Designing a minibinder against Selenomonas YjcQ

Target sequence: MSKDDYHVLAYQLLSYLYDCLRRGEAPDVEQVYWNEAHAAVKVNERYWNYVLKHLADDGYIEGLSFVSVLGRLNAQPRITEAVNITPKGIDYLEENSSMKKAYRVIKGIKDIIPGA

Starting binder sequence: STPEFAKTLSDDQSREIMRNLAARQMKTLRMKPTPANEAELERIKSIWFKIKAEYDRQQKARGLQ

Predicted structure:
């Protein structure tokens, strides 16, 4: 799966927010805004804002809003330190966690039966 | 009423001011949402809509002739 895949990007953001939540720490808002890490995997700002918008609209994240740019149709994200994963976002991670579980079981079999 | 300063603007001045306010809005949206930054966003929006309303009114008046 490519690094700019929608679901990869969603999973990575939700995982980051969930990790912050479990540690009792506010996320770094600059990491949630489009930044150099997104550019490094060739994700442009418009595409990243699309990911944020749909994750928010679908109820996976909260603590952000989208403000219309005056005179234009484009909305810009407005992110606060209250940005967080929702219970629905945690459910999303649990669905992908089953994929991780399957991977870990296969890896465990390799470790027990080398070369099988 | 509220659009008096907007009535003094040429079409070019109105468009330039609206464009600059929109650019300022984009900058301010990325800043921390302090009370000062929230007030600035409201001021930008207020001015922009006053100019837009008067600009649109003038264009309609010309189009009705």
């Amino acid at each position: 799966m490519s690094k700019d895949d929608y679901h990869v990007l969603a999973y990575q953001l939700l995982s980051y927010l969930y990790d912050c939540l479990r540690r009792g720490e506010a996320p770094d808002v600059e990491q949630v805004y489009w930044n150099e890490a997104h550019a490094a995997v060739k994700v442009n700002e418009r595409y990243w804002n699309y990911v944020l918008k749909h994750l928010a609209d679908d109820g996976y994240i909260e603590g952000l809003s989208f403000v219309s740019v005056l005179g234009r149709l484009n909305a810009q994200p407005r992110i606060t330190e209250a940005v967080n994963i929702t219970p629905k976002g945690i459910d999303y991670l649990e669905e992908n966690s089953s994929m991780k579980k399957a991977y870990r079981v296969i890896k465990g079999i390799k470790d027990i039966i080398p070369g099988a | 009423s509220t659009p008096e300063f907007a009535k003094t603007l040429s079409d070019d001045q109105s468009r330039e001011i609206m464009r600059n306010l929109a650019a300022r809005q984009m900058k301010t949206l990325r800043m921390k949402p302090t009370p000062a930054n929230e007030a600035e966003l409201e001021r930008i929006k207020s001015i922009w809509f006053k100019i837009k309303a008067e600009y649109d009114r003038q264009q309609k008046a010309r189009g009705l002739q």

The site on YjcQ includes a strand bearing V67 and S68, a loop with V69, L70 and G71, another strand bearing R78, and a loop with Y33. The 65-residue binder faces it with helices 2 and 3. All structures and binding effects here are computed estimates that no experiment has checked.

Each candidate is compared with the template, the best design so far. Swaps are always in the binder, and target residues are labelled as such.

1. Problem: Q25 hydrogen-bonds to the backbone of target S68 and L70, L29 rests on target V67 and R78, and K45 grazes target L70. What does Q25K+L29I+K45W do? Solution: It is predicted to be harmful, with no reliable bound pose. Lost backbone bonds may contribute, but the swaps cannot be judged separately.

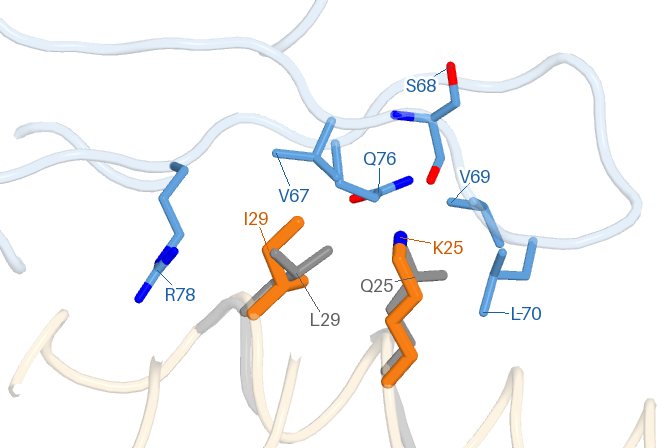
Q25K+L29I overlaid on the template's pose near target V67, S68, L70 and R78, with old side chains gray, new ones orange and target residues blue. In every panel, a dashed line is a polar contact in that particular model; some don't hold up in repeat predictions, and the text doesn't count them.

2. Problem: Besides bonding to the backbone, Q25 leans on target L70. How does Q25I fare alone? Solution: The prediction is harmful, and the placement becomes uncertain. Isoleucine's side chain cannot form hydrogen bonds, which suggests that the glutamine amide matters.

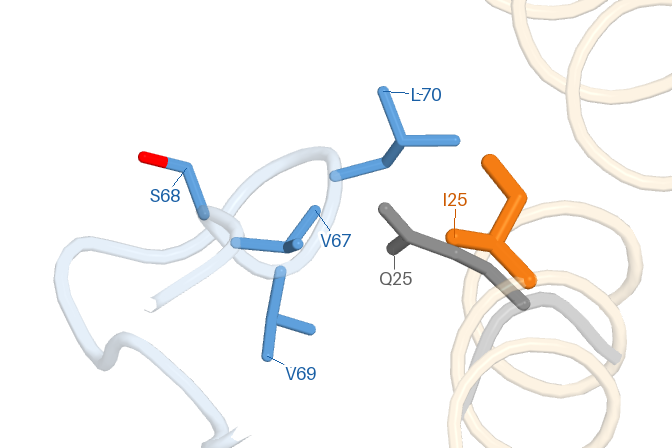
Q25I overlaid on the template's pose beside target S68 and L70.

3. Problem: W48 lies against target L70 and G71. What follows from W48V? Solution: This swap is predicted to be harmful and leaves no dependable pose. Valine is probably too small to cover the loop as tryptophan does.

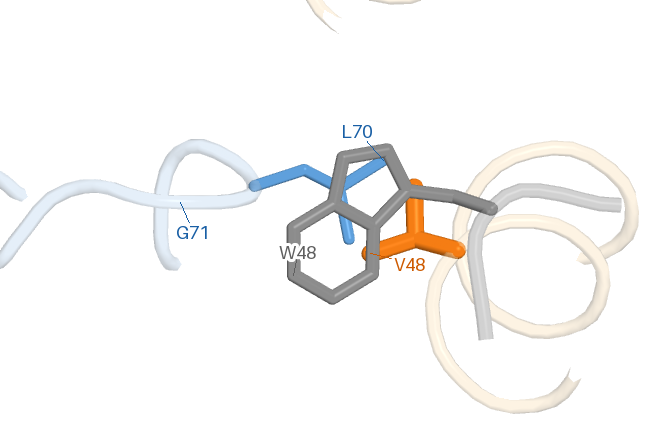
W48V overlaid on the template's pose beside target L70 and G71.

4. Problem: N37 has no lasting target contact, while F49 touches target L70. What about N37R+F49E? Solution: The pair is predicted to be helpful and becomes the template. R37 hydrogen-bonds to the backbone of target I79, despite the like charge of target R78 nearby, and E49 makes no stable contact. The backbone of binder L29 now bonds to target Y33, binder R30 bonds to the backbone of target W34, and binder P33 meets target V29. This broader interface may explain the gain, though neither swap is isolated.

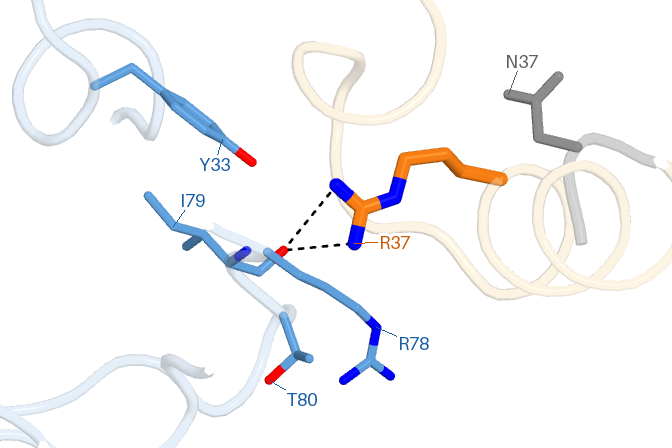
N37R with target Y33, R78, I79 and T80.

5. Problem: P3 and Q58 make no regular target contact, and W48 covers target L70 and G71. How does P3E+W48Y+Q58R compare? Solution: It is predicted to be harmful, without a trustworthy pose. Position 48 is the natural suspect, as the only one of these at the interface.

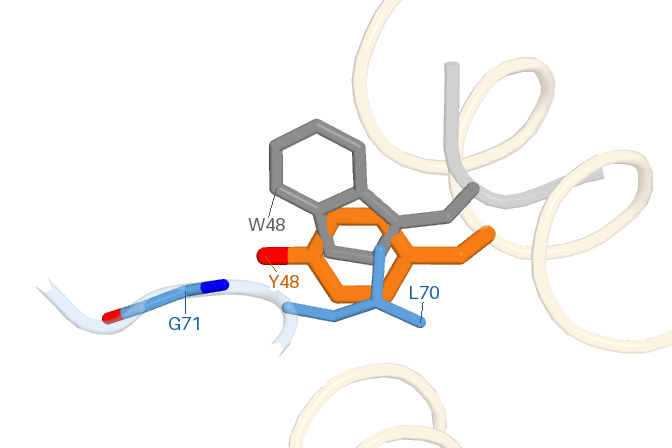
W48Y beside target L70 and G71.

6. Problem: M26 sits against target V69 and Q76, L41 brushes target R78, and K45 brushes target L70. What does M26I+L41K+K45I bring? Solution: A strongly harmful effect is predicted, and docking is uncertain. K41 could repel target R78 or disturb the binder's own packing, but the cause is unresolved.

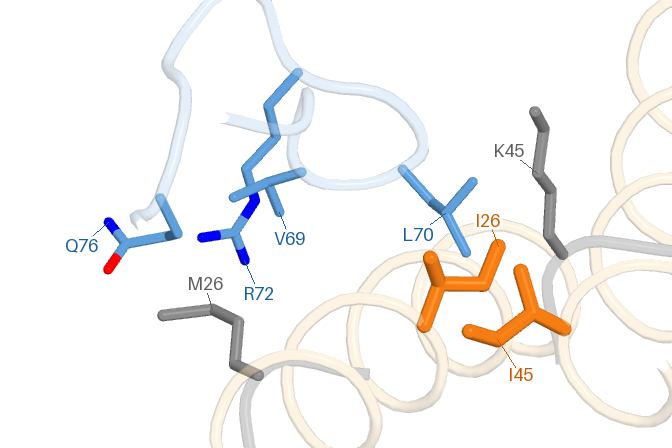
M26I+K45I overlaid on the template's pose near target V69, L70 and Q76.

7. Problem: R24, T28 and A36 all lack steady contact with the target. What happens with R24E+T28I+A36E? Solution: The set is predicted to be very harmful, with no convincing pose. Direct contacts do not explain this; added negative charge or altered helix packing might.

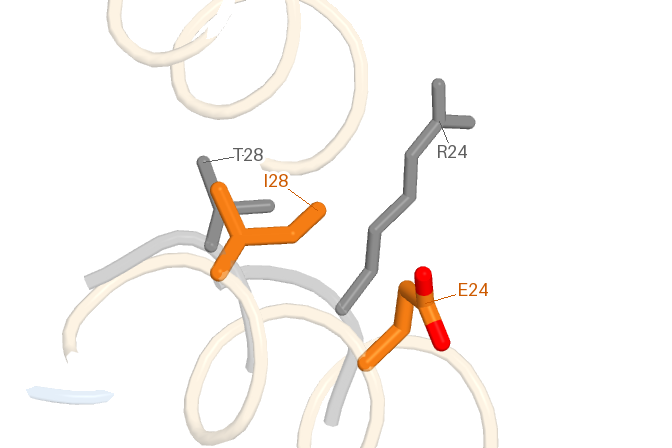
R24E+T28I, with no target residue close enough to draw.

8. Problem: R37 bonds to the backbone of target I79, K45 grazes target L70, and W48 lies on target L70 and G71. How does R37N+K45W+W48F perform? Solution: It is predicted to be severely harmful, and no clear pose emerges. Shortening residue 37 and shrinking the ring at 48 may weaken separate parts of the interface together.

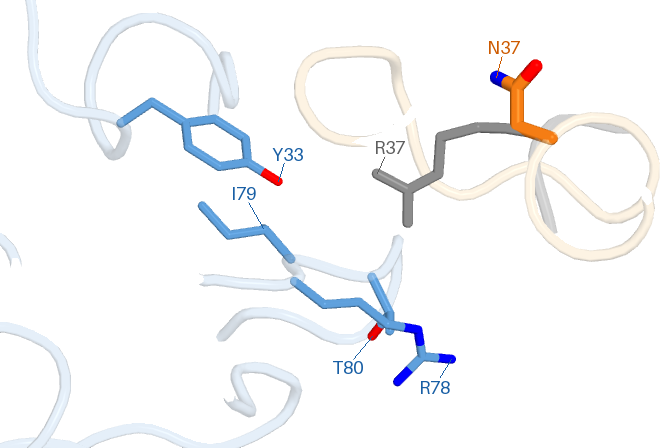
R37N overlaid on the template's pose near target Y33, R78 and I79.

9. Problem: A22 touches target L70, I44 barely reaches it, and Q25 bonds to that loop's backbone. What comes of A22F+Q25H+I44M? Solution: The prediction is strongly harmful, with the binder's position unresolved. Phenylalanine may crowd the loop, and histidine may not reproduce glutamine's bonding geometry.

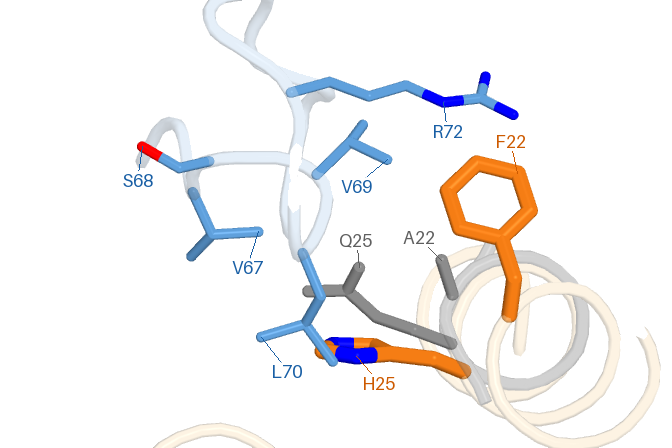
A22F+Q25H overlaid on the template's pose near target S68, V69 and L70.

10. Problem: M26 contacts target V69 and Q76, and E38 forms a salt bridge with target R78. What is the effect of M26N+E38D? Solution: This pair is predicted to be very harmful and gives no reliable complex. Polar asparagine plausibly suits target V69 poorly, while the shorter aspartate may struggle to reach the arginine.

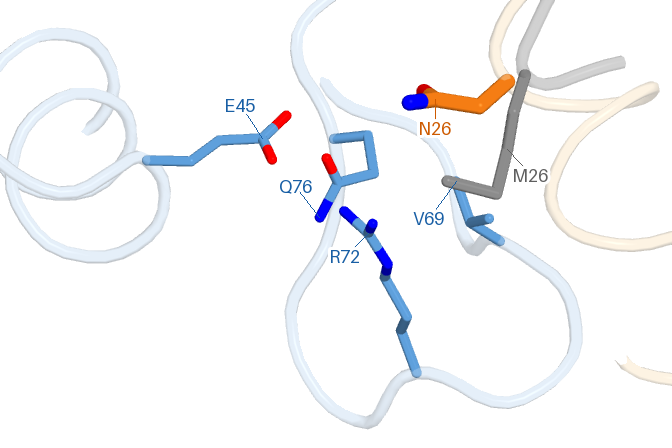
M26N with target V69, R72 and Q76.

11. Problem: L29 rests on target V67 and R78, R30 engages target Y33 and W34, and P35 skims target E81. How does L29F+R30K+P35K fare? Solution: Its predicted effect is severely harmful, and the pose is doubtful. A ring may not fit leucine's space, and lysine offers fewer hydrogen-bonding options than arginine.

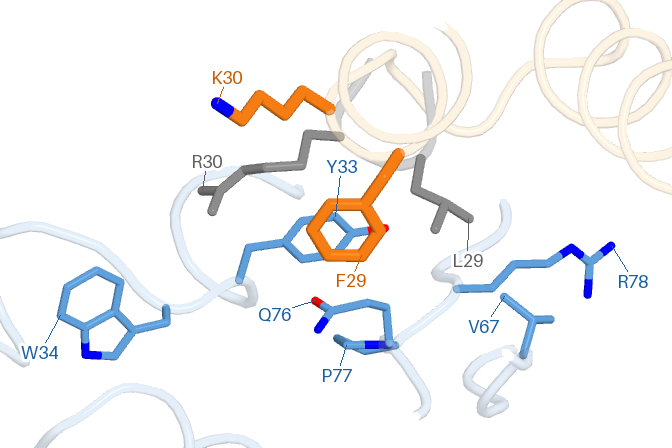
L29F+R30K overlaid on the template's pose near target Y33, W34, V67 and R78.

12. Problem: The small A22 sits against target L70. What does A22E do alone? Solution: It is predicted to be harmful, with no secure placement. A larger, charged side chain probably fits poorly against this hydrophobic leucine.

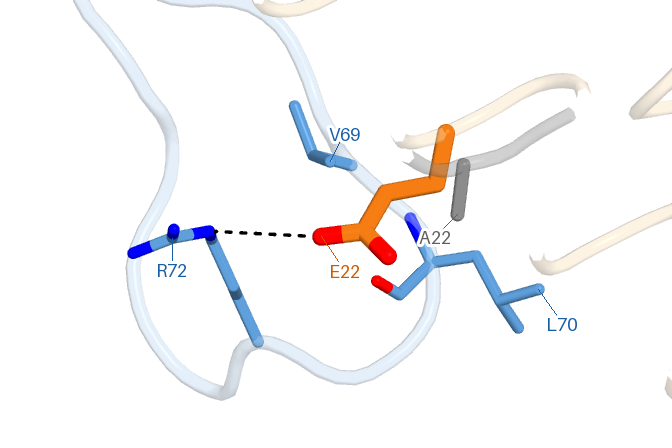
A22E with target V69, L70 and R72.

13. Problem: Q25 bonds to the backbone of target S68 and L70, whereas A36 makes no stable contact. What about Q25E+A36E? Solution: The prediction is very harmful, and no dependable pose is found. Glutamate keeps glutamine's shape but loses its hydrogen-bond donor, a likely cost, although A36E may share the blame.

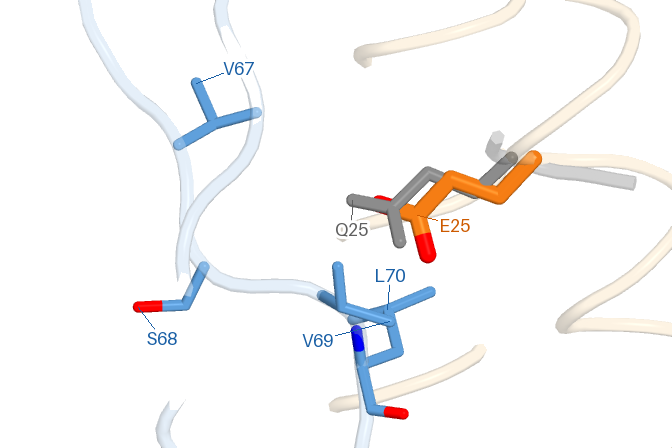
Q25E overlaid on the template's pose beside target S68 and L70.

14. Problem: W48 spans target L70 and G71. How does W48Y do by itself? Solution: The swap is predicted to be harmful. Y48 still touches target L70 and hydrogen-bonds to the backbone of target G71. That bond apparently cannot replace tryptophan's broad surface, consistent with the poor results for candidates carrying valine or phenylalanine here.

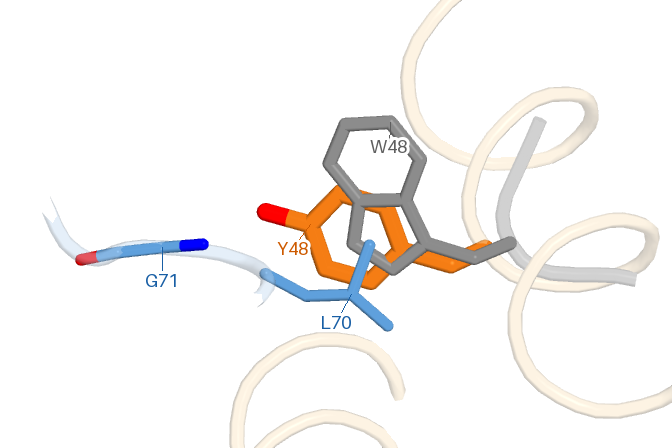
W48Y with target L70 and G71.

15. Problem: M26 packs against target V69 and Q76. What follows from M26V? Solution: It is predicted to be strongly helpful and becomes the template. V26 keeps the contact with target V69 and adds none, so contacts alone do not explain the gain. A compact nonpolar side chain may let the helix sit better. The earlier isoleucine and asparagine came with other swaps, so they are not clean comparisons.

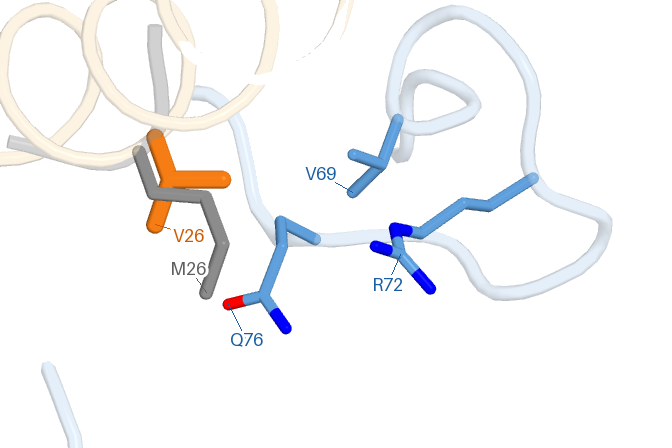
M26V with target V69, R72 and Q76.

16. Problem: L29 lies on target V67 and R78, P33 on target V29, T80 and E81, and P35 just reaches target E81. What does L29Y+P33I+P35R do? Solution: A very harmful effect is predicted, without a credible pose. Tyrosine may be too bulky, and removing both prolines could loosen the turn into helix 3.

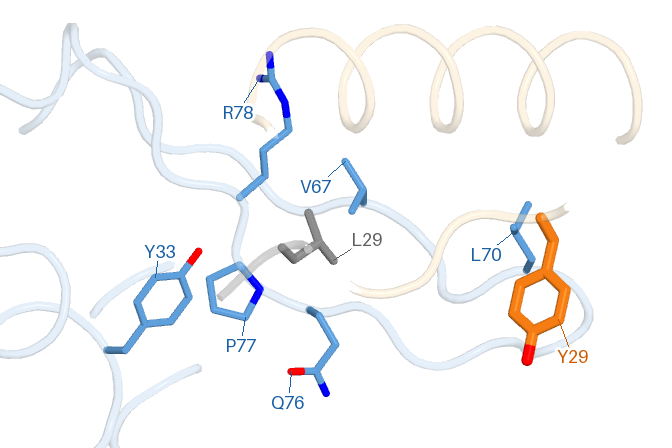
L29Y overlaid on the template's pose near target Y33, V67 and R78.

17. Problem: L21 and K45 each touch target L70 only lightly. How does L21G+K45R compare? Solution: It is predicted to be strongly harmful, leaving the pose uncertain. Glycine tends to destabilize helices, so the cause may lie within the binder's helix 2.

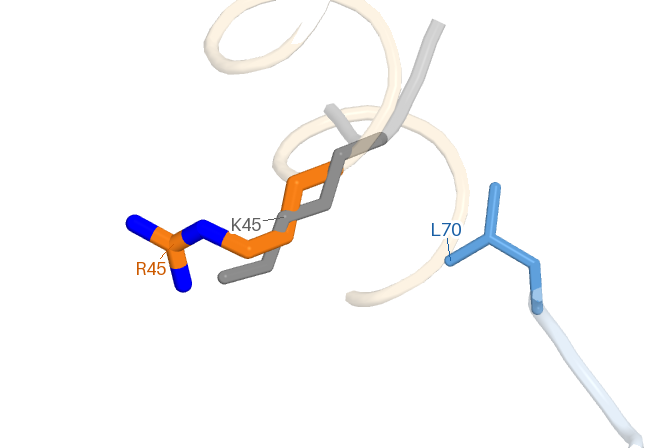
K45R overlaid on the template's pose beside target L70.

18. Problem: T34 skims target E81, K45 skims target L70, and Q58 has no lasting contact. What comes of T34G+K45T+Q58K? Solution: This set is predicted to be helpful and becomes the template. T45 still grazes target L70, G34 and K58 make no steady contact, and binder R37 gains a hydrogen bond to target Y33. Glycine may let the loop adjust, but no single swap can be credited.

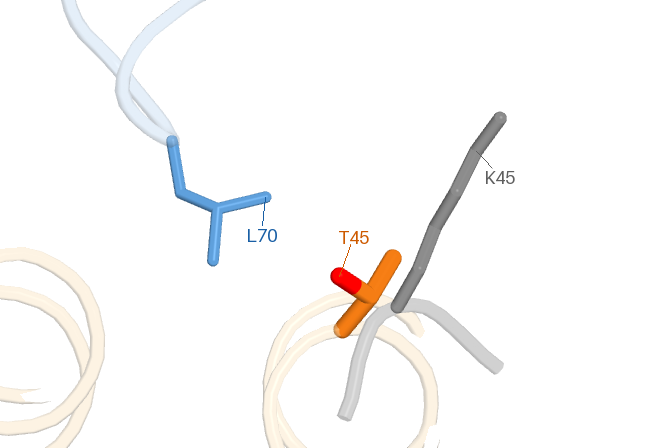
K45T beside target L70.

19. Problem: L29 contacts target Y33, V67 and R78, R30 engages target Y33 and W34, and R37 bonds to target Y33 and I79. What happens with L29M+R30W+R37E? Solution: The candidate is predicted to be severely harmful, with no reliable pose. Although glutamate might attract target R78, losing both arginines probably dismantles the bonding around target Y33.

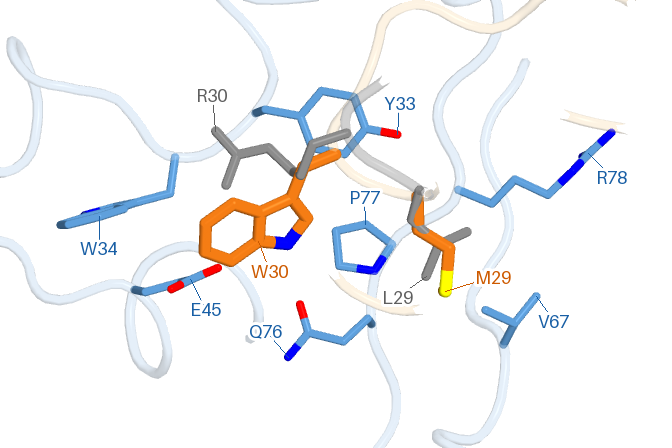
L29M+R30W overlaid on the template's pose near target Y33, W34, V67 and R78.

The best design overall is candidate 18, carrying M26V+T34G+N37R+K45T+F49E+Q58K. It is predicted to be far better than the start and has a confidently modelled interface.

Final binder sequence: STPEFAKTLSDDQSREIMRNLAARQVKTLRMKPGPAREAELERITSIWEKIKAEYDRKQKARGLQ

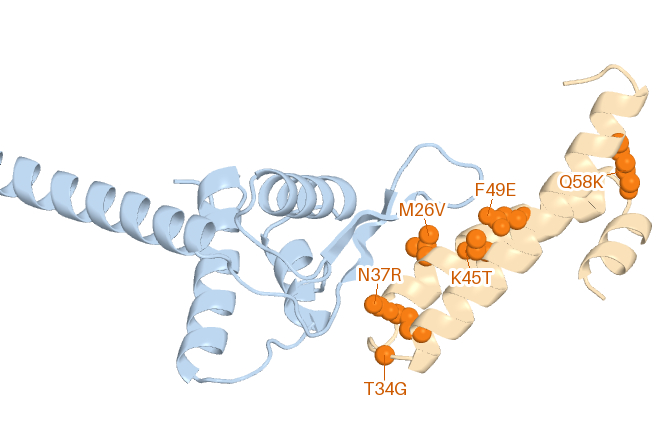
The final complex, with the target pale blue, the binder pale orange and side chains that differ from the start as orange spheres.

Around target S68 to G71, the predictions favor a small alanine at binder position 22, glutamine at 25 for backbone hydrogen bonds, and a broad tryptophan at 48. Compact valine at 26, which meets target V69 and Q76 in the final model, gives the clearest single gain.

Across the rest of the site, the favored design keeps leucine at 29 against target V67 and R78, proline at 33 against target V29, T80 and E81, and glutamate at 38 paired with target R78. Arginines at 30 and 37 engage target Y33 and the backbones of target W34 and I79. These preferences are less certain, since the positions change only in combinations.

The predictions argue against glutamate at binder position 22, losing the amide at 25, and smaller side chains at 48. More tentatively, they disfavor aromatic rings at 22 or 29 and glycine within helix 2.